Design review of a nanobody against ribonuclease Z

The site on ribonuclease Z posed a problem of mixed chemistry. Its strands, helices and loops set nonpolar side chains among acidic and basic ones, so a binder had to cover greasy surface without stranding polar groups away from water.

Target sequence: MNKILLQFLGSGDAFGSGNRLQSCIYVKTDSHKFLIDCGATSMVGLSQHQVQANEIENILISNLHGDHFGGVPYFIIDAQLNQKRKSPLMIAGPEGITESFHKLMEATFPGSSKIKTSFTLEIKEMEIGARYRFGDVDVLPWPVIHAPGDPHHALRIECGGKVIAYTGDTEWTENLIPFAALSDLLIIESYFYQKTVRYHLDFKTIEANAAHLQTKKLVLNHMSADMLRNLDGIAFEYSEDGRIFEL

Starting nanobody: QVQLQESGGGLVQPGGSLRLSCAASGDTLKNYVPGWYRQAPGHQRELVAVKYSEDSEAYTESVKGRFTISRDNARKMVYLQMNSLKPEDTAVYYCNAVELRPDKDSNRLADYWGQGTQVTVSS

In silico complex, binder last:
């Protein structure tokens, strides 16, 4: 049985809390290498951990905020100009990602929307409730609660005989129970320690509901400065830049 | 909004079989992800099975190979076939449905529950 390597290349919030890089998770199976989210700092994270950008086949995006998506233009420009990429790349995310991608590319690198890339680039909009297969990676986008009007979803990912459940940004919803159900790894946002706010999840709510989530391993992620100050003594695992989990 | 009603529970001997049914009304079932939960006296409610799509489902370890979840969208039914029943399967079984496309303006996700049906496995 071959293990899946999952490595946090960026584990932080949008604001640089704890000197952490923005959301980017590297996943390696026997046959596929992909990212979950690609925040604005992701090229730094790839470089720091010697992950070869041209070997990334897919980038799965949970929402279109800059700390989850803002690194994509830099990934593309690096692929085109620095790496001279030839292999196909697929970027998949919530409905609206195609329009947002083109706007962000043009805003970041004017004129880039007209570039004919040296590699096949596909942007895929994923509908909540439909199942998508990218090679041996199956992805099920799942409804969660985040800011109205902002395209978002959680990601239930099946690959290498394992299930990775990634909540992205969300407040608590009972829908997280079937979402997390029987996953090998649940990566769950724990933005505040005990402050309940709309559109984000706090540690105390997770702690109160952890027994219902029925996951083999729960890892706290996307932590604000408040949450980071409260890590001492908690009985839960949490993400850190560079941290590796084997499944 | 979907409304759920379970049936098919009862008393059965160890090694026996039961088929639980969950009738959905008030909406099309295809917009939901159905599941079965159970709660034994003195225990927390636990997930038993979820039917994510026609080709994808998950089962809690203690029931794998013995239980099968299925759905019939045309008849608005969700089923749990329970084979090789054991005394530890004794519980109230609940049907659940998670709405796939909630109203973005309300920013509320809804899940729906049935009233439960008792399954008792005893010699």
């Amino acid at each position: 049985m071959n293990k899946i390597l999952l490595q946090f290349l960026g584990s932080g919030d949008a604001f640089g809390s704890g000197n952490r890089l923005q959301s980017c998770i590297y996943v390696k199976t026997d046959s596929h290498k992909f990212l979950i989210d690609c925040g604005a700092t992701s090229m730094v994270g790839l470089s720091q951990h010697q992950v070869q950008a041209n070997e990334i086949e897919n980038i799965l995006i949970s929402n279109l905020h800059g700390d989850h998506f803002g690194g994509v233009p830099y990934f593309i420009i690096d692929a085109q100009l620095n790496q001279k990429r030839k292999s196909p790349l697929m970027i998949a995310g919530p409905e609206g990602i195609t329009e947002s991608f083109h706007k962000l590319m043009e805003a970041t690198f004017p004129g880039s929307s007209k570039i004919k890339t040296s590699f096949t680039l596909e942007i895929k909009e994923m509908e909540i409730g439909a199942r998508y297969r990218f090679g041996d990676v199956d992805v099920l986008p799942w409804p969660v609660i985040h800011a109205p009007g902002d395209p978002h979803h959680a990601l239930r990912i099946e690959c290498g005989g394992k299930v990775i459940a990634y909540t992205g940004d969300t407040e608590w919803t009972e829908n997280l129970i079937p979402f997390a159900a029987l996953s090998d790894l649940l990566i769950i946002e724990s933005y505040f320690y005990q402050k309940t706010v709309r559109y984000h999840l706090d540690f105390k709510t997770i702690e109160a509901n952890a027994a219902h989530l029925q996951t083999k391993k729960l890892v706290l992620n996307h932590m604000s400065a408040d949450m980071l100050r409260n890590l001492d003594g908690i009985a839960f695992e949490y993400s850190e830049d560079g941290r590796i989990f084997e499944l | 909004q979907v409304q759920l009603q379970e049936s098919g529970g009862g008393l059965v001997q160890p090694g026996g079989s039961l088929r639980l049914s969950c009738a959905a009304s008030g909406d099309t079932l295809k917009n939901y992800v159905p599941g079965w939960y159970r709660q034994a006296p003195g225990h927390q409610r636990e997930l038993v099975a979820v039917k994510y799509s026609e080709d994808s489902e998950a089962y809690t370890e203690s029931v794998k190979g013995r239980f099968t979840i299925s759905r019939d969208n045309a008849r608005k039914m969700v089923y749990l076939q329970m084979n090789s029943l054991k005394p530890e399967d004794t519980a109230v079984y609940y049907c659940n449905a998670v709405e796939l496309r909630p109203d973005k303006d309300s920013n509320r996700l809804a899940d729906y529950w049935g009233q439960g049906t008792q399954v008792t496995v005893s010699s």

All structures here were computed rather than measured, so every effect on binding is a prediction. Residues are numbered sequentially along each chain, not by an antibody scheme. Mutations were always in the nanobody, and each candidate was built from and compared with the parent sequence, the best design up to that point.

1. The mutation p.Leu100Phe replaced a CDR3 leucine that rested against target Gly129. The modelled interface deteriorated sharply, and the parent sequence was kept. No reliable pose emerged, so the idea that a rigid ring fitted poorly against this loop was only an inference.

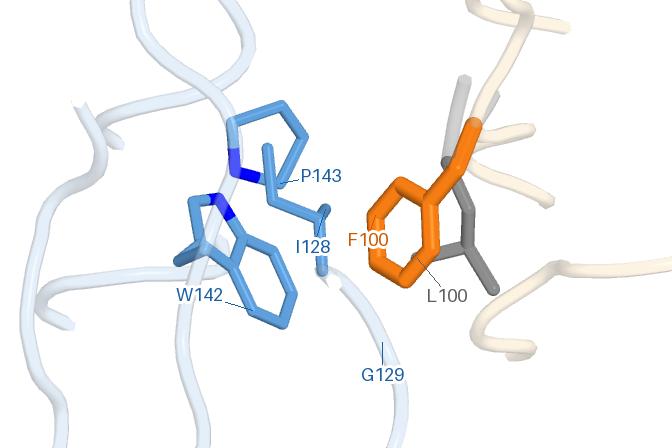
p.Leu100Phe near target Ile128, Gly129, Trp142 and Pro143, with the old side chain gray, the new one orange and target residues blue. These views use one predicted model apiece and draw its polar contacts as dashes; some don't hold up in repeat predictions, and the text doesn't count them.

2. This candidate combined p.Ser53Tyr in CDR2 with p.Asn107Tyr and p.Arg108Tyr in CDR3. Ser53 and Arg108 had only grazed target Arg131 and Glu171, respectively, while Asn107 lay against target Pro148 and hydrogen-bonded to the His146 backbone. It underperformed badly in silico and was dropped. Without a trustworthy placement, no single tyrosine could be blamed.

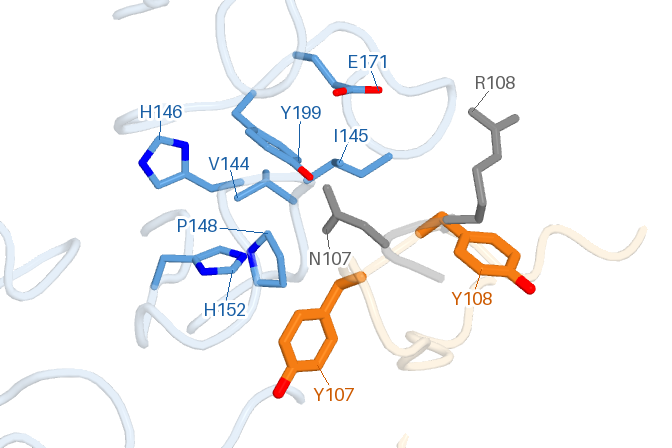
p.Asn107Tyr and p.Arg108Tyr near target His146, Pro148, Glu171 and Tyr199.

3. Alone, p.Ser53Asp changed the CDR2 serine at the fringe of target Arg131. Predicted affinity was higher, and this became the parent sequence. Asp53 formed a salt bridge with Arg131. Pairing a carboxylate with that positive charge apparently outweighed the loss of the hydrogen bond from binder Asn107 to the target His146 backbone.

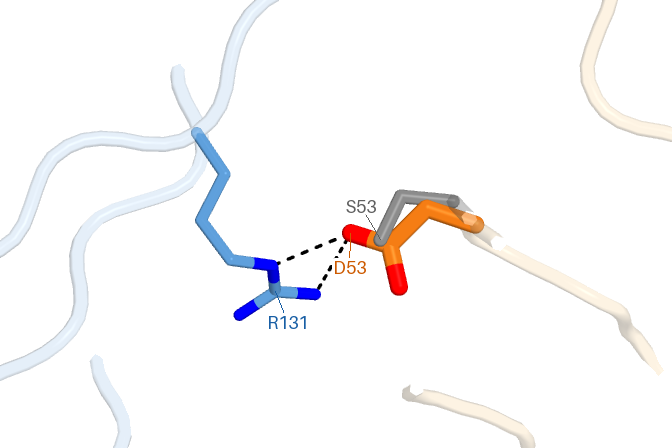
p.Ser53Asp beside target Arg131.

4. Next came p.Asp53Ser, p.Leu100Phe and p.Asn107Pro together. Asp53 had paired with target Arg131, Leu100 had touched Gly129, and Asn107 had met Pro148 and hydrogen-bonded to Tyr199. The combination was far inferior by the score and was discarded. Its binding mode was unresolved. Removing the charge, adding the ring and stiffening CDR3 were all plausible causes.

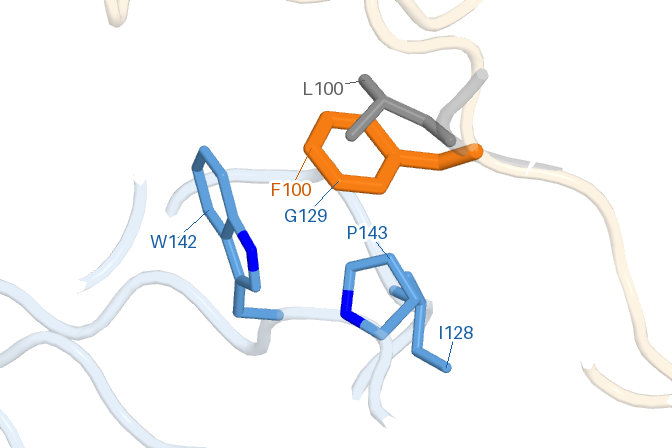
p.Leu100Phe near target Ile128, Gly129, Trp142 and Pro143.

5. Here p.Leu100Phe was tested alone on the Asp53 background, where the leucine still contacted target Gly129. It was predicted to be strongly deleterious and was not retained. Phe100 reached target Ile128, Gly129, Trp142 and Pro143, but binder Val50 left target Pro178, and binder Arg101 lost its salt bridge to target Glu127. The ring seemed to win local contact by disturbing the fit elsewhere.

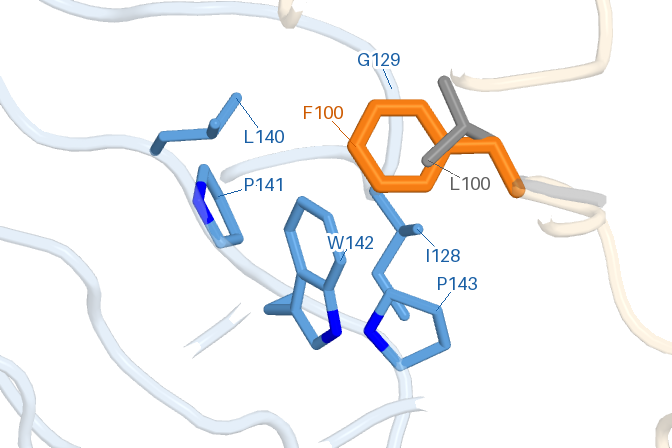
p.Leu100Phe among target Ile128, Gly129, Trp142 and Pro143.

6. The mutations p.Ala58Val in CDR2 and p.Val98Ile and p.Leu109Phe in CDR3 enlarged nonpolar side chains. On the target, Ala58 had touched Ala181 and Leu182, Val98 had touched Asn175, and Leu109 had covered Pro143, Val144, Ile145 and Asn175. Predicted affinity was much lower, so the parent sequence stood. Crowding was a possible cause, but no dependable pose showed where.

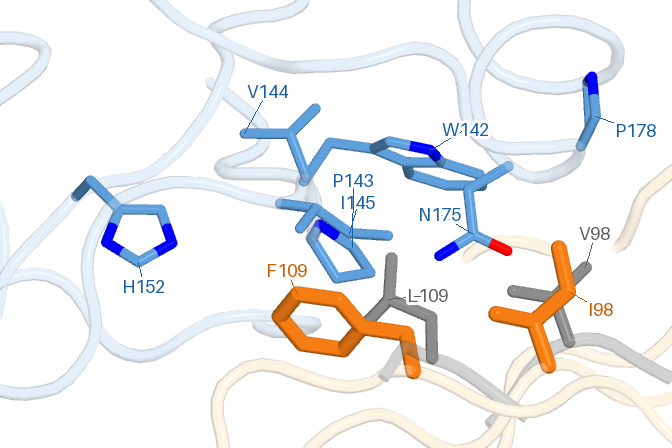
p.Leu109Phe and p.Val98Ile near target Trp142, Pro143, Ile145 and Asn175.

7. This candidate carried p.Tyr52Leu in CDR2 with p.Arg101His and p.Asp111Ser in CDR3. Tyr52 had lain against target Leu140, Trp142, Arg156 and Pro178, hydrogen-bonding to the Pro178 backbone. Arg101 had paired with target Glu127, and Asp111 had skimmed Glu174 and Asn175. The modelled interface improved, and the whole set entered the parent sequence. Leu52 kept Trp142 and Arg156, His101 settled against target Ile128, and Ser111 made no stable contact. Elsewhere, binder Asn107 regained its bond to the target His146 backbone and Pro102 met target Ile145, while Ala58 left Leu182. Removing an acid near Glu174 may have eased repulsion, though no mutation was isolated.

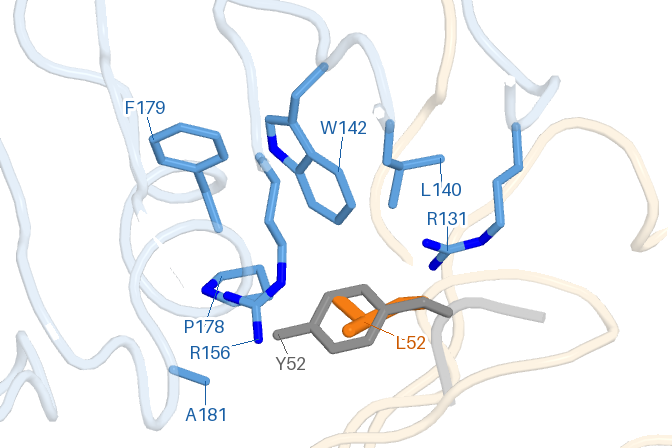
p.Tyr52Leu near target Leu140, Trp142, Arg156 and Pro178.

8. By itself, p.Leu109Phe altered the CDR3 leucine lying on target Pro143, Val144 and Ile145. The candidate was markedly inferior by the score and was set aside. Phe109 kept those partners and added target Thr173 and Asn175, while binder Pro102 lost Ile145. The contacts hardly explained so large a penalty, although a flat ring may have suited this surface less well than a branched chain.

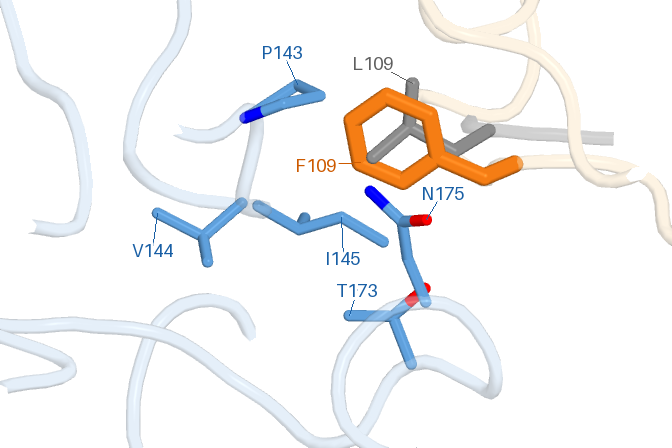
p.Leu109Phe against target Pro143, Val144, Ile145, Thr173 and Asn175.

9. In CDR2, p.Leu52Tyr and p.Ala58Val were joined by the CDR3 mutation p.Asp103Ser. Leu52 had touched target Trp142 and Arg156, Ala58 had touched Ala181, and Asp103 had no lasting partner. The candidate outperformed the parent sequence in silico and replaced it. Tyr52 lay on Leu140, Trp142 and Arg156, hydrogen-bonding to Arg156 and the Pro178 backbone. Val58 reached target Leu182, while Ser103 stayed unengaged. Binder Val98 gained Trp142 and Pro178, Leu47 shifted from target Ile177 to Ala181, and Thr60 lost a hydrogen bond to target Gln214. Tyrosine's ring and hydroxyl plausibly suited this partly polar patch, but the credit could not be divided.

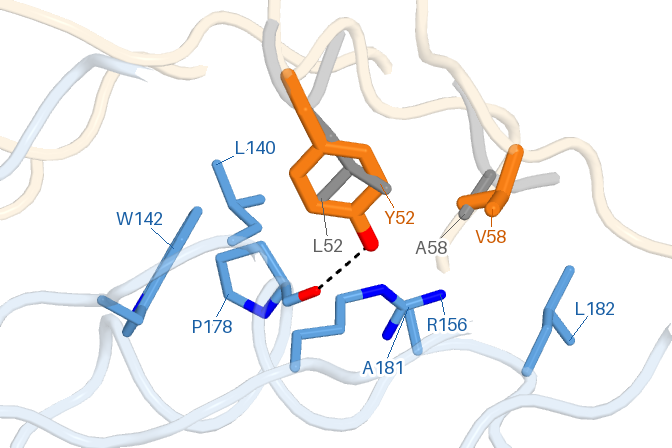
p.Leu52Tyr and p.Ala58Val against target Trp142, Arg156, Pro178 and Leu182.

10. The mutations p.Tyr52Arg, p.Asp53Asn and p.Ser111Asp each changed a charge. Tyr52 had occupied the target patch around Trp142 and Arg156, Asp53 had paired with Arg131, and Ser111 by now touched and hydrogen-bonded to Glu174. The modelled interface deteriorated severely, and none was kept. The nanobody adopted a different pose, with Arg52 bridging to target Glu158 and neither Asn53 nor Asp111 holding a partner. Like charges near Arg156 and Glu174, together with the lost Arg131 pairing, may have disfavored the earlier arrangement.

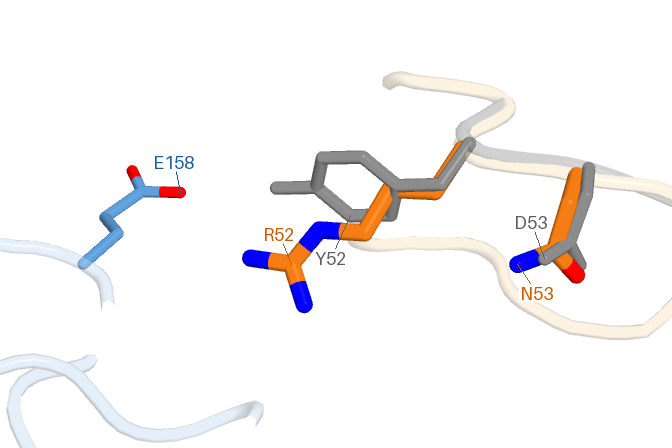
p.Tyr52Arg and p.Asp53Asn with target Glu158, the old binder laid onto the new pose.

11. This candidate brought together p.Tyr52Asp, p.Asp53Glu and p.Val98Phe. Tyr52 and Asp53 had engaged the target patch around Arg156 and Arg131, and Val98 had contacted Trp142, Asn175 and Pro178. Predicted affinity fell far below that of the parent sequence, which remained. No credible pose was found. Aspartate probably could not replace the ring's nonpolar packing, and glutamate at 53 could not be judged separately.

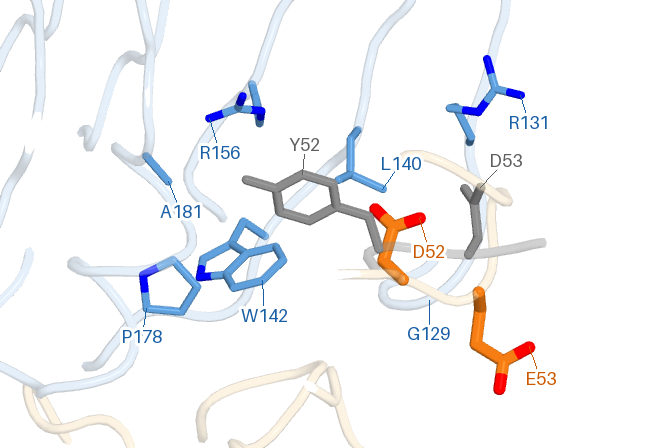
p.Tyr52Asp and p.Asp53Glu near target Arg131, Trp142 and Arg156, the variant laid onto the earlier design's pose.

12. With p.Tyr52Phe, p.Val58Phe and p.Asn107Trp, the candidate altered the tyrosine bonded to target Arg156 and Pro178, the valine on Leu182, and the asparagine on Pro148 that hydrogen-bonded to the His146 backbone and, through its own backbone, to Arg198. The set was predicted to be highly deleterious and was abandoned. The complex was too uncertain to read, leaving both lost polar groups and added bulk as suspects.

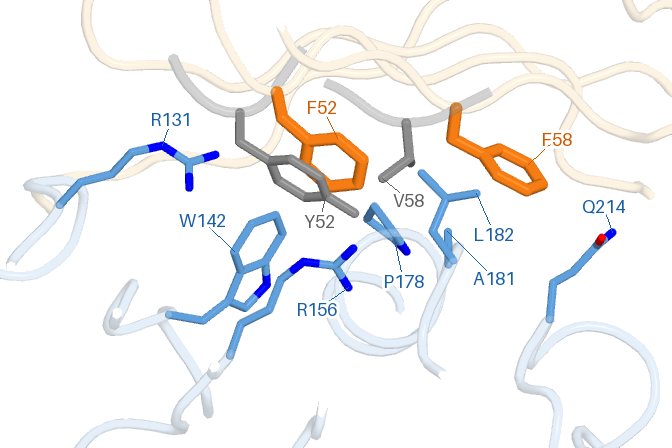
p.Tyr52Phe and p.Val58Phe near target Trp142, Arg156, Pro178 and Leu182.

13. The CDR1 mutation p.Val33Gly accompanied p.Asn107Leu and p.Arg108Ser. Val33 had rested on target Trp142, Asn107 had engaged His146, Pro148 and Arg198, and Arg108 had formed a salt bridge with Glu171 while lying near the like-charged Arg198. The candidate underperformed heavily in silico and went no further. Gly33 only brushed Trp142 and Pro178, and Leu107 and Ser108 held no partners. Binder Tyr32 gained target Ile128, Gly129 and Trp142, but Val98 lost Trp142 and Pro178, and Leu100 lost Ile128. Together the mutations seemed to loosen CDR3's hold.

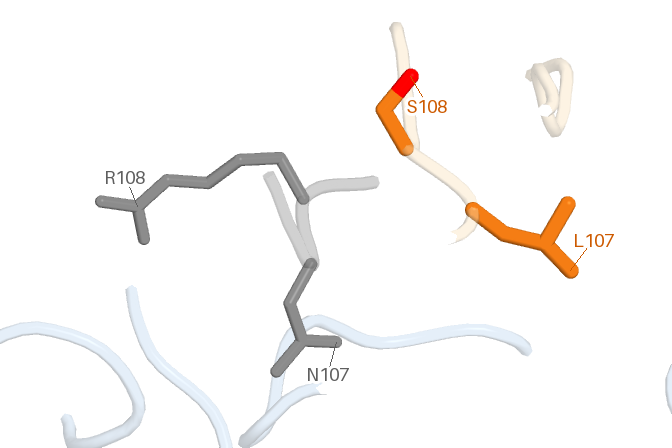
p.Asn107Leu and p.Arg108Ser, the old binder laid onto the new pose, with no target residue close enough to draw.

14. The single mutation p.Asp53Trp replaced the salt-bridge partner of target Arg131. Predicted affinity was lower, and Asp53 stayed. Trp53 spread over target Arg131, Asp138, Val139 and Leu140, and binder Ser56 gained a hydrogen bond to target Glu158. However, binder Asn107 lost its bonds to His146 and Arg198, and Ser111 no longer packed against Glu174. Broader coverage apparently did not repay the lost charge pair and CDR3 contacts.

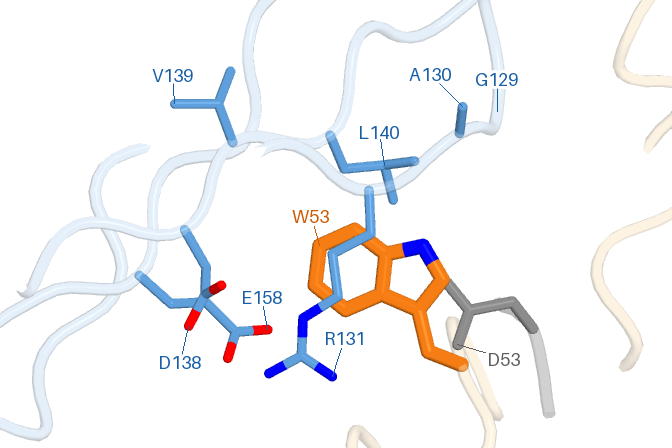
p.Asp53Trp against target Arg131, Asp138, Val139 and Leu140.

15. In CDR2, p.Asp55Thr changed a residue in only glancing contact with target Arg131. It was predicted to be neutral, and the parent sequence was unchanged. Thr55 was equally peripheral, suggesting that an acid near Arg131 contributed little unless positioned to pair with it.

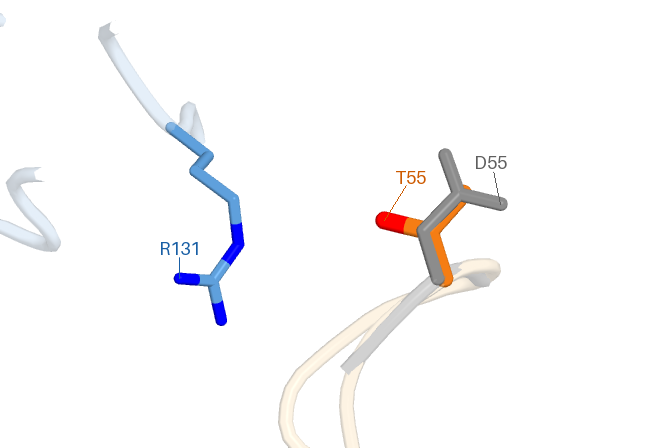
p.Asp55Thr near target Arg131.

16. The mutations p.Val33Phe, p.Val58Leu and p.Leu100Phe enlarged side chains that had touched, respectively, target Trp142, Leu182, and the Ile128 and Gly129 loop. The result was greatly inferior by the score and was rejected. Each kept its partners, and Phe33 added Gly129. Yet binder Val50 left Pro178, Tyr52 lost its bond to that residue's backbone, and Asp53 separated from Arg131. The added bulk probably displaced CDR2, consistent with the earlier Phe100 results.

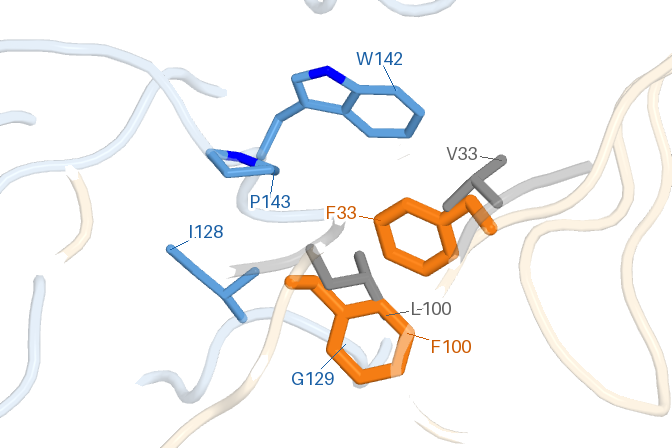
p.Leu100Phe and p.Val33Phe near target Ile128, Gly129 and Trp142.

17. Within CDR3, p.Val98Phe was combined with p.Asn107Pro and p.Ser111Pro. Val98 had contacted target Trp142, Asn175 and Pro178, Asn107 had engaged His146, Pro148 and Arg198, and Ser111 had hydrogen-bonded to Glu174. The modelled interface deteriorated, and the parent sequence was retained. Phe98 exchanged Trp142 for Glu174, Pro107 merely grazed Ile145, and Pro111 touched Glu174 without bonding. Binder Leu47 gained target Leu182, and the Arg108 backbone bonded to target Thr173. These gains seemingly failed to offset the hydrogen bonds that proline, lacking a donor, could not preserve.

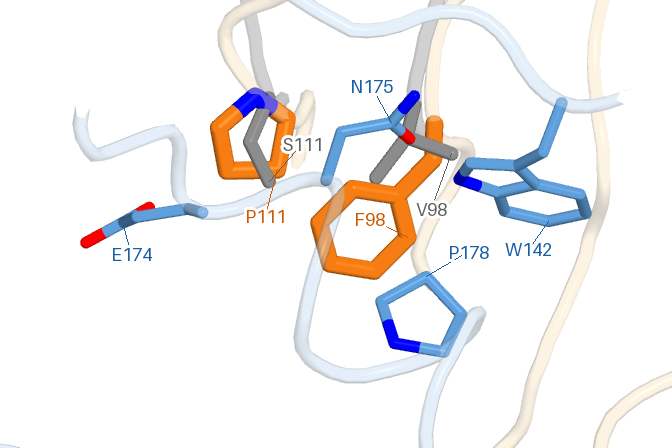
p.Val98Phe and p.Ser111Pro near target Trp142, Glu174, Asn175 and Pro178.

Candidate 9 was the best design overall, carrying p.Ser53Asp, p.Ala58Val, p.Arg101His, p.Asp103Ser and p.Asp111Ser. It was far superior to the start by the score, and its interface was modelled with confidence.

Final nanobody: QVQLQESGGGLVQPGGSLRLSCAASGDTLKNYVPGWYRQAPGHQRELVAVKYDEDSEVYTESVKGRFTISRDNARKMVYLQMNSLKPEDTAVYYCNAVELHPSKDSNRLASYWGQGTQVTVSS

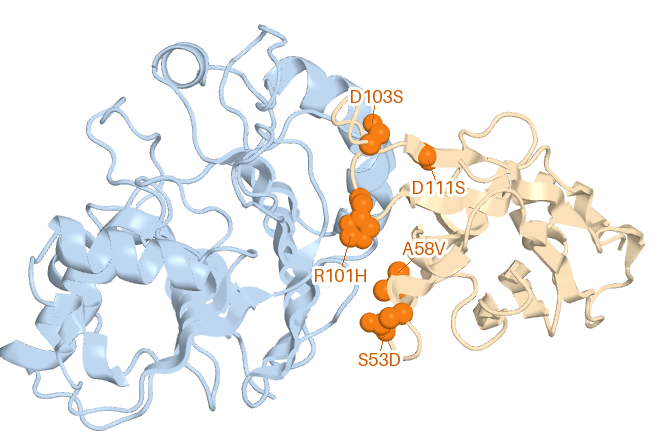
The final complex, with the target pale blue, the binder pale orange and side chains that differ from the start as orange spheres.

The predictions favored compact aliphatic side chains over the target's nonpolar surface: binder Val33 and Val98 on Trp142, Val50 on Pro178, Val58 on Leu182, Leu100 on Ile128 and Gly129, and Leu109 along Pro143 to Ile145. Tyr52 offered both packing and hydrogen bonding around target Arg156, although leucine was tolerated there. Framework Tyr37, Gln44 and Leu47, never varied, met target Ile177, His212 and Ala181, respectively.

Among polar contacts, the clearest predicted preference was for Asp53 opposite target Arg131, the only gain isolated by a single mutation. The best model also placed Asn107 at the target His146 backbone, Arg108 at Glu171, His101 at Ile128 and an uncharged Ser111 at Glu174, all changed only in combinations. The predictions argued against phenylalanine at 100 or 109, tryptophan at 53 and, less certainly, charge at 52 or replacement of Asn107. Larger side chains often touched more of the target while lowering predicted affinity, so the models favored fit and well-placed polar partners over added bulk.